Q: The target is a TfoX/Sxy family protein from Saprospirales: MKENDAILAERIGDALMSKNIGYDHKRMFGGHCFMVDDKMLMGTYQGGLMVRVDPDTMDDLLKKKGVKPMIHGGKTMKAFLMVEAGLVVGDSDLEFWIDRCMDFNPRAKSSKK

The starting binder is: MDKEFLEIIEYIIRYLDEGEVDFDDVFEKFFWFLMKASQHKALDDAVSKELENAFEELLKSDKKLEDLIKFFKNFLKKEHKEFKKKLKQ

The two are predicted to dock like this:
Amino acid sequence: MKENDAILAERIGDALMSKNIGYDHKRMFGGHCFMVDDKMLMGTYQGGLMVRVDPDTMDDLLKKKGVKPMIHGGKTMKAFLMVEAGLVVGDSDLEFWIDRCMDFNPRAKSSKK
Amino acid sequence: MDKEFLEIIEYIIRYLDEGEVDFDDVFEKFFWFLMKASQHKALDDAVSKELENAFEELLKSDKKLEDLIKFFKNFLKKEHKEFKKKLKQ
Repeated sequence: MKENDAILAERIGDALMSKNIGYDHKRMFGGHCFMVDDKMLMGTYQGGLMVRVDPDTMDDLLKKKGVKPMIHGGKTMKAFLMVEAGLVVGDSDLEFWIDRCMDFNPRAKSSKK
Repeated sequence: MDKEFLEIIEYIIRYLDEGEVDFDDVFEKFFWFLMKASQHKALDDAVSKELENAFEELLKSDKKLEDLIKFFKNFLKKEHKEFKKKLKQ
């Protein structure tokens, strides 16, 4: 059951709204996807987060227990991390990850509509 | 009728053809496509889910980046044709 994902997604939406940040949201791939300025910001998956962050900060972020690179077909994604549920229990924990994503978002490659 | 969605499809095809794209790029554009398709009500839920499953299976495999690009472009060309046909009706 993905009840924890729905709750986490609501927390993300509330935090973005409280910051007056416009976003798009859609359930995808068994989780939730959030986009800001037509760029992927972050999402939920299996109770944790998928986050898009500055590649230059990846090595430091990966030092945190419960942070893992995204790997598909043996290939490591350059700007995406998986963050386990235990690292986002408190609101300040979630705010940390939102802040990392928002810091990178202006420099991230645009999806351009 | 929503010409914007056709332009989005055309843009993604050009992007995949013209750029030095990596897995991050293809991954991002795929999510963006699904987001836009939902906003424009251009795909029904069953088709969207089938596409997600097919893309996820390709990501798990040892397929090359060019195979992912080929899959995505083939799907986009099919949808462009079908959506364009619906606009004329």

All structures and binding outcomes here are predicted, not measured.

The first trial is E4D+L59E. Binder Glu4 has no steady contact, while Leu59, in helix 3, touches target His72. Does the variant bind less well?

A: Yes, less well in prediction, so the start remains the incumbent. Glu59 hydrogen-bonds to target His72 and Gly73, but charge may suit this spot poorly.

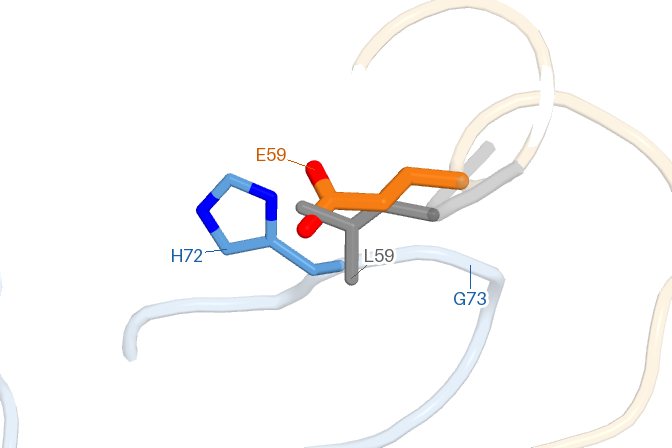
L59E near target His72 and Gly73, with the old side chain gray, the new orange and the target blue. The close-ups each come from a single predicted structure, whose polar contacts are dashed; some don't hold up in repeat predictions, and the text doesn't count them.

Q: In binder helix 2, Glu28 bonds with target Met40, Arg52 and Ser111, and Lys29 with Ser110. Does E28Y+K29L cost anything?

A: Yes, predicted binding drops. Tyr28 lies against target Arg52 without the salt bridge, and Leu29 disengages. Either loss could matter.

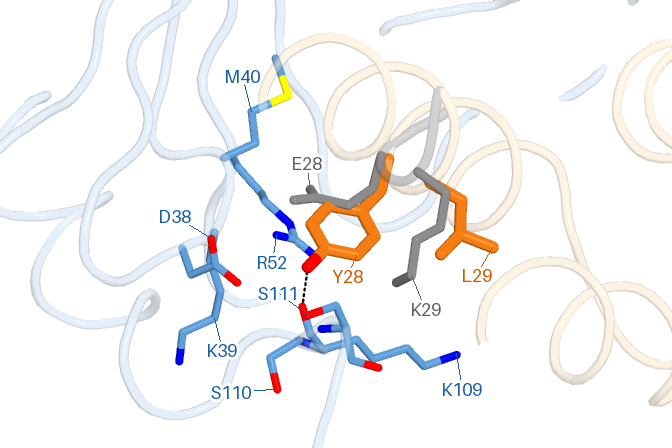
E28Y+K29L near target Arg52, Ser110 and Ser111.

Q: How does F23W+E28Q+E52L compare? Besides Glu28, it replaces Phe23, which grazes target Lys75 and Met77, and Glu52, which bonds to target Phe29's backbone.

A: Its predicted affinity falls short. Trp23 packs more closely, but probably cannot offset losing both the salt bridge and that backbone bond.

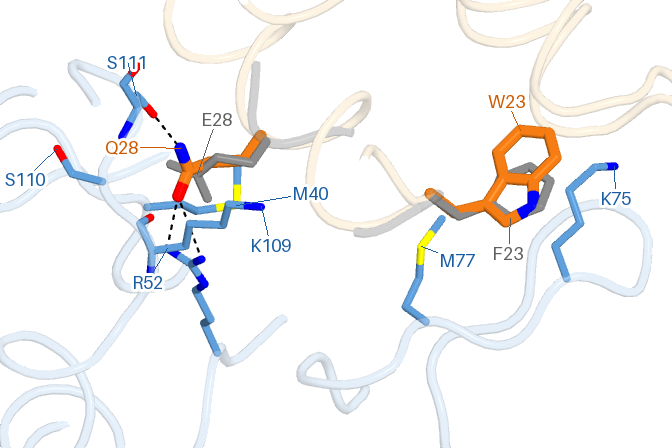
F23W+E28Q near target Arg52, Lys75 and Met77.

Q: Does F23Y+F27Y+L59R bind less well? Binder Phe27 nestles among target Met40, Met50, Met70, Met77 and Phe80.

A: Yes, as modelled. All three new residues touch target His72, but Tyr27 leaves Met40, Met50 and Phe80. Its hydroxyl may suit that greasy patch poorly.

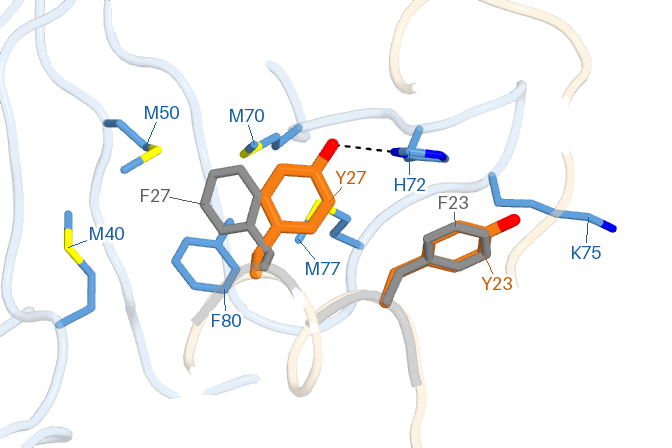
F23Y+F27Y near target Met70, His72 and Met77.

Q: Does F27M+W32Y cost anything? Binder Trp32, in helix 2, touches target Met35, Ser111 and Lys112 and hydrogen-bonds to Asp38.

A: No, predicted binding holds about level, and the incumbent stays. Met27 meets target His72 and Met77, and Tyr32 meets Met35, Asp38 and Ser111. Preserving hydrophobic and aromatic character may suffice.

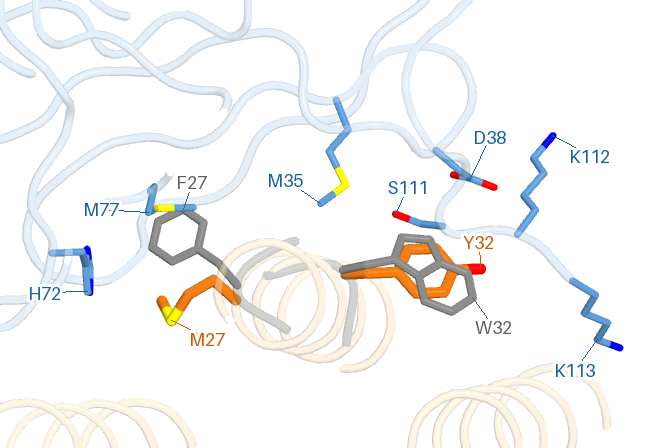
F27M+W32Y near target Asp38, His72 and Met77.

Q: How does D24M+E52A+E56W compare? Binder Asp24 hydrogen-bonds to the backbone of target Lys78 and Ala79, and Glu56 touches target Phe29.

A: It falls short in prediction. Met24 finds target methionines and Trp56 reaches target Tyr45, but the backbone bonds from positions 24 and 52 vanish, perhaps outweighing the added packing.

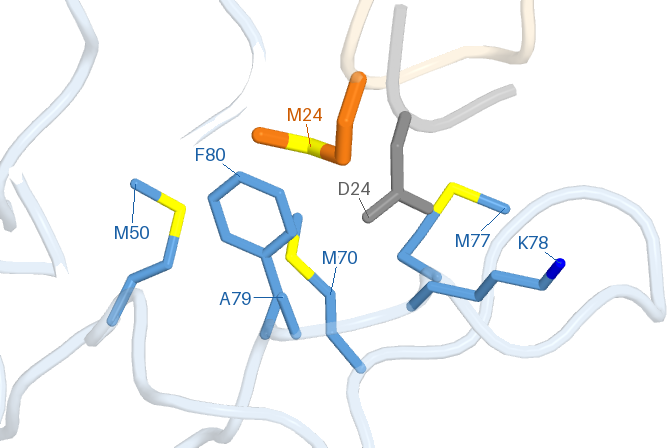
D24M near target Met77, Lys78 and Ala79.

Q: Does E20D+D24I bind less well? Binder Glu20 sits in a loop without steady contact.

A: Yes, predicted binding weakens. Ile24 touches target Met70, Met77 and Phe80, but its side chain cannot hydrogen-bond, the likely problem. Binder Asp22 also loses its salt bridge to target Lys78.

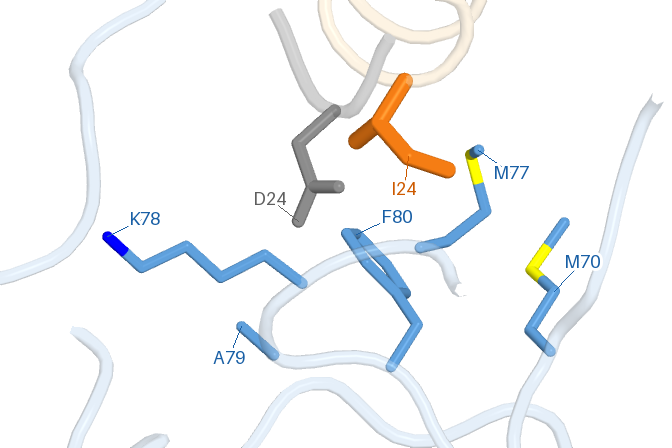
D24I near target Met70, Met77 and Phe80.

Q: Is there a cost to D24V+M35Y+S61H? Binder Met35 lies across target strand residues 24 to 26, Met28 and Met35, while Ser61 has no steady partner.

A: Yes, a large predicted loss. Tyr35 hydrogen-bonds to target Asp24 but leaves both methionines, and Val24 forfeits the backbone bonds. The two disruptions plausibly add up.

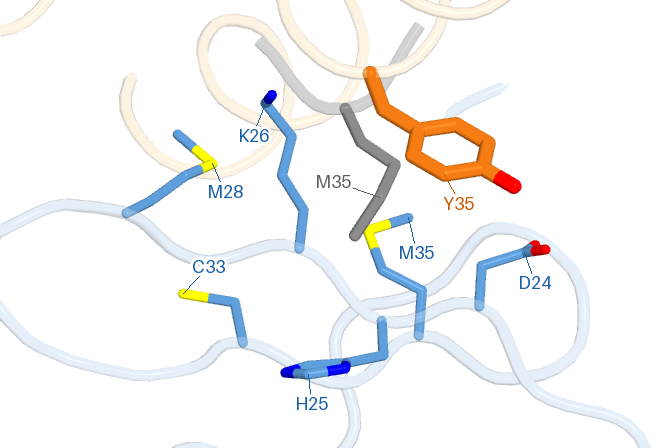
M35Y near target Asp24, Lys26 and Met28.

Q: How does Y15H+F27V+W32T compare? It replaces two well-packed binder rings, plus Tyr15, which grazes target Lys109.

A: Its computed affinity falls short. His15 has no steady contact, Val27 keeps only target Met77, and Thr32 loses target Asp38 and Lys112. The smaller side chains probably lack reach.

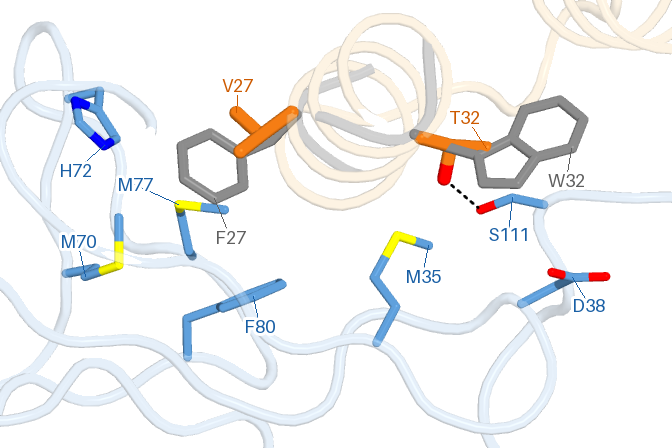
F27V+W32T near target Met35, Met77 and Ser111.

Q: Does Y11Q+E52M bind less well? Binder Tyr11, in helix 1, rests against target Lys112.

A: Yes, in prediction. Gln11 hardly reaches that lysine, and Met52 retains packing with target Met28 and Phe29 without the backbone bond. Either could be responsible.

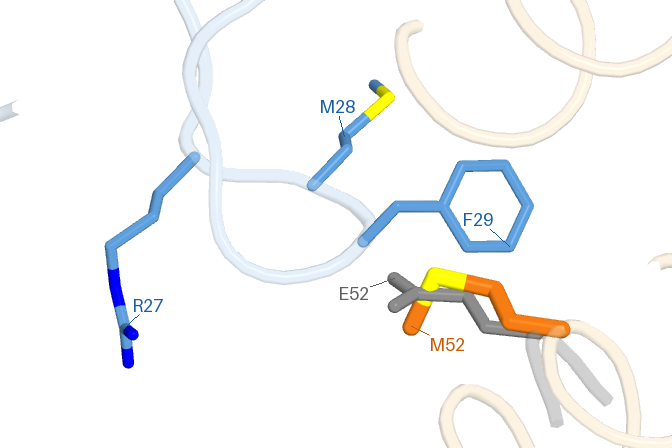
E52M near target Arg27, Met28 and Phe29.

Q: Does W32S+E52F, replacing the binder's partners for target Asp38 and Phe29, cost anything?

A: Yes, modelled binding declines. Ser32 only brushes the target, and Phe52 touches Phe29 without bonding. Binder Glu28 also loses its salt bridge, so a ring at 32 may support its neighbours.

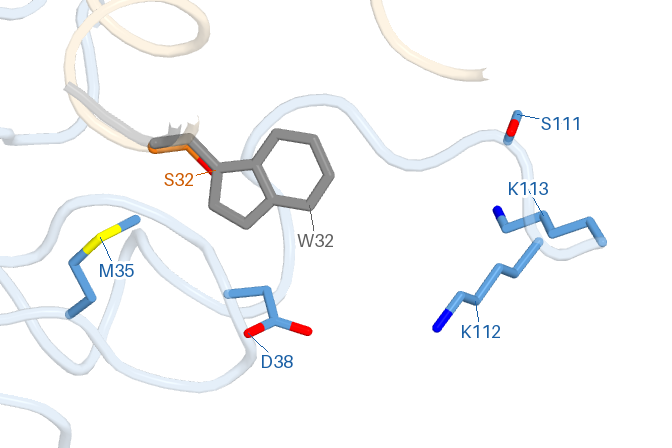
W32S near target Met35 and Asp38.

Q: How does F27M+F30I+L59I compare? Binder Phe27 occupies the methionine patch, Phe30 touches target Phe29, and Leu59 touches target His72.

A: It outperforms the incumbent in prediction and replaces it. Met27 contacts target His72 and Met77, Ile30 keeps Phe29, and Ile59 adds Gly73 and a backbone hydrogen bond with Lys75. A closer fit to that target loop may help, though no mutation is isolated.

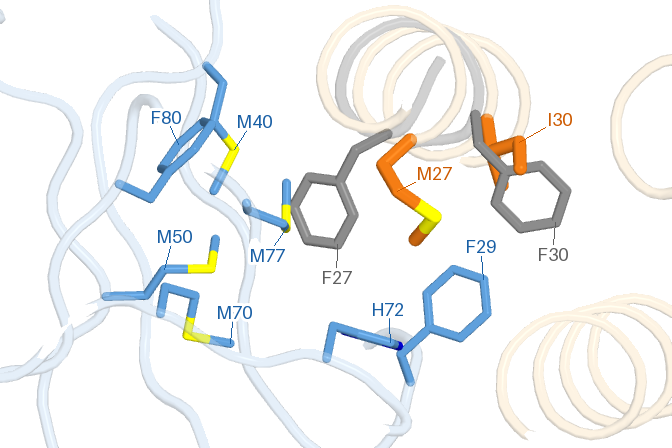
F27M+F30I near target Phe29, His72 and Met77.

Q: Does K36Q+Q39F bind less well than this new incumbent? In binder helix 2, Lys36 pairs with target Asp38, and Gln39 hydrogen-bonds to target Asp24.

A: Yes, as computed. Gln36 scarcely reaches its aspartate and Phe39 has no steady contact, suggesting these acids favor charged or hydrogen-bonding partners.

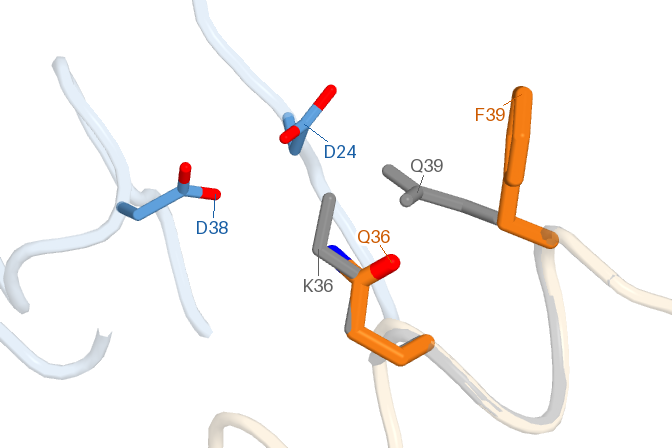
K36Q+Q39F near target Asp24 and Asp38.

Q: Does W32Y+F55Y cost anything? Binder Trp32 spans target Met35, Asp38, Ser111 and Lys112, while Phe55, in helix 3, touches target Phe29.

A: No, it gains predicted binding and becomes the incumbent. Tyr32 keeps target Asp38 and Ser111, while Tyr55 keeps Phe29 and hydrogen-bonds to His72. That added hydroxyl may explain the gain, but is not tested alone.

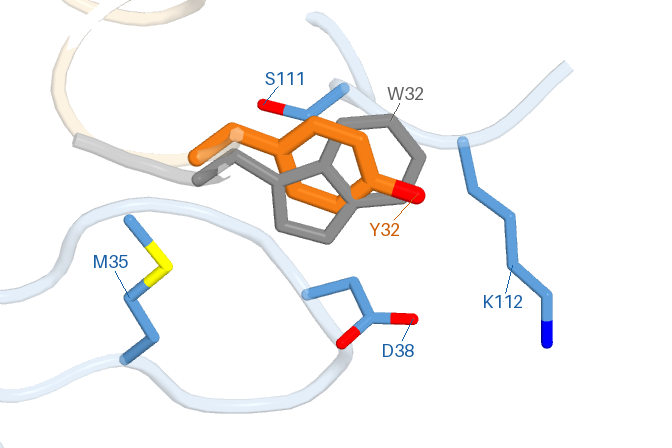
W32Y near target Asp38 and Ser111.

Q: How does E28Q+F31Y compare? Binder Glu28 pairs with target Arg52, and Phe31 touches target Met28, Phe29, Cys33 and Met40.

A: Its predicted affinity falls short. Tyr31 preserves those contacts, but Gln28 reduces the salt bridge to a hydrogen bond, the likelier cause.

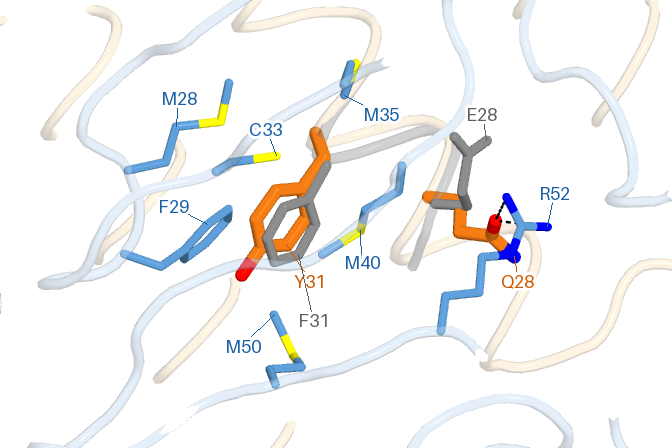
E28Q+F31Y near target Phe29, Met40 and Arg52.

Q: Does F23Y+F31Y bind less well? Binder Phe23 now rests on target Lys75 and Met77, and Phe31 sits as before.

A: No, it is predicted to bind better, and both mutations stay. Both tyrosines keep the old contacts, and Tyr31 adds target Met50. That packing may help, though the contacts explain little else.

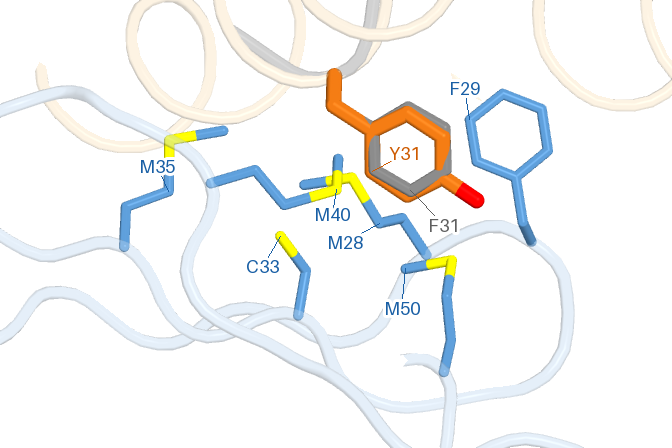
F31Y near target Phe29, Met40 and Met50.

Q: Which design is best overall?

A: The one carrying F23Y+F27M+F30I+F31Y+W32Y+F55Y+L59I, with a confidently modelled interface and far better predicted binding than the start: MDKEFLEIIEYIIRYLDEGEVDYDDVMEKIYYFLMKASQHKALDDAVSKELENAYEELIKSDKKLEDLIKFFKNFLKKEHKEFKKKLKQ

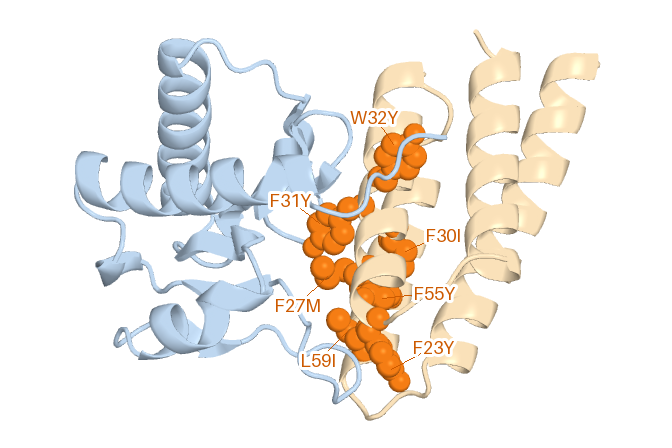
The final complex, with the target pale blue, the binder pale orange and mutated side chains as orange spheres.

Q: What does this target want from a binder?

A: The predictions favor a hydrophobic helix 2 face against the target's methionines and Phe29: methionine at binder positions 27 and 35, isoleucine at 30, and aromatic rings at 23, 31 and 32. From helix 3, Tyr55 and Ile59 engage the target's His72 loop.

Around that core, they favor binder Asp24 and Glu52 for bonds to the target backbone, Glu28 opposite target Arg52, and Lys36 and Gln39 facing the target's aspartates. They disfavor making those polar anchors hydrophobic, neutralizing Glu28, or putting small residues at 27 and 32. Because the mutations come in groups, each single-position preference remains an inference.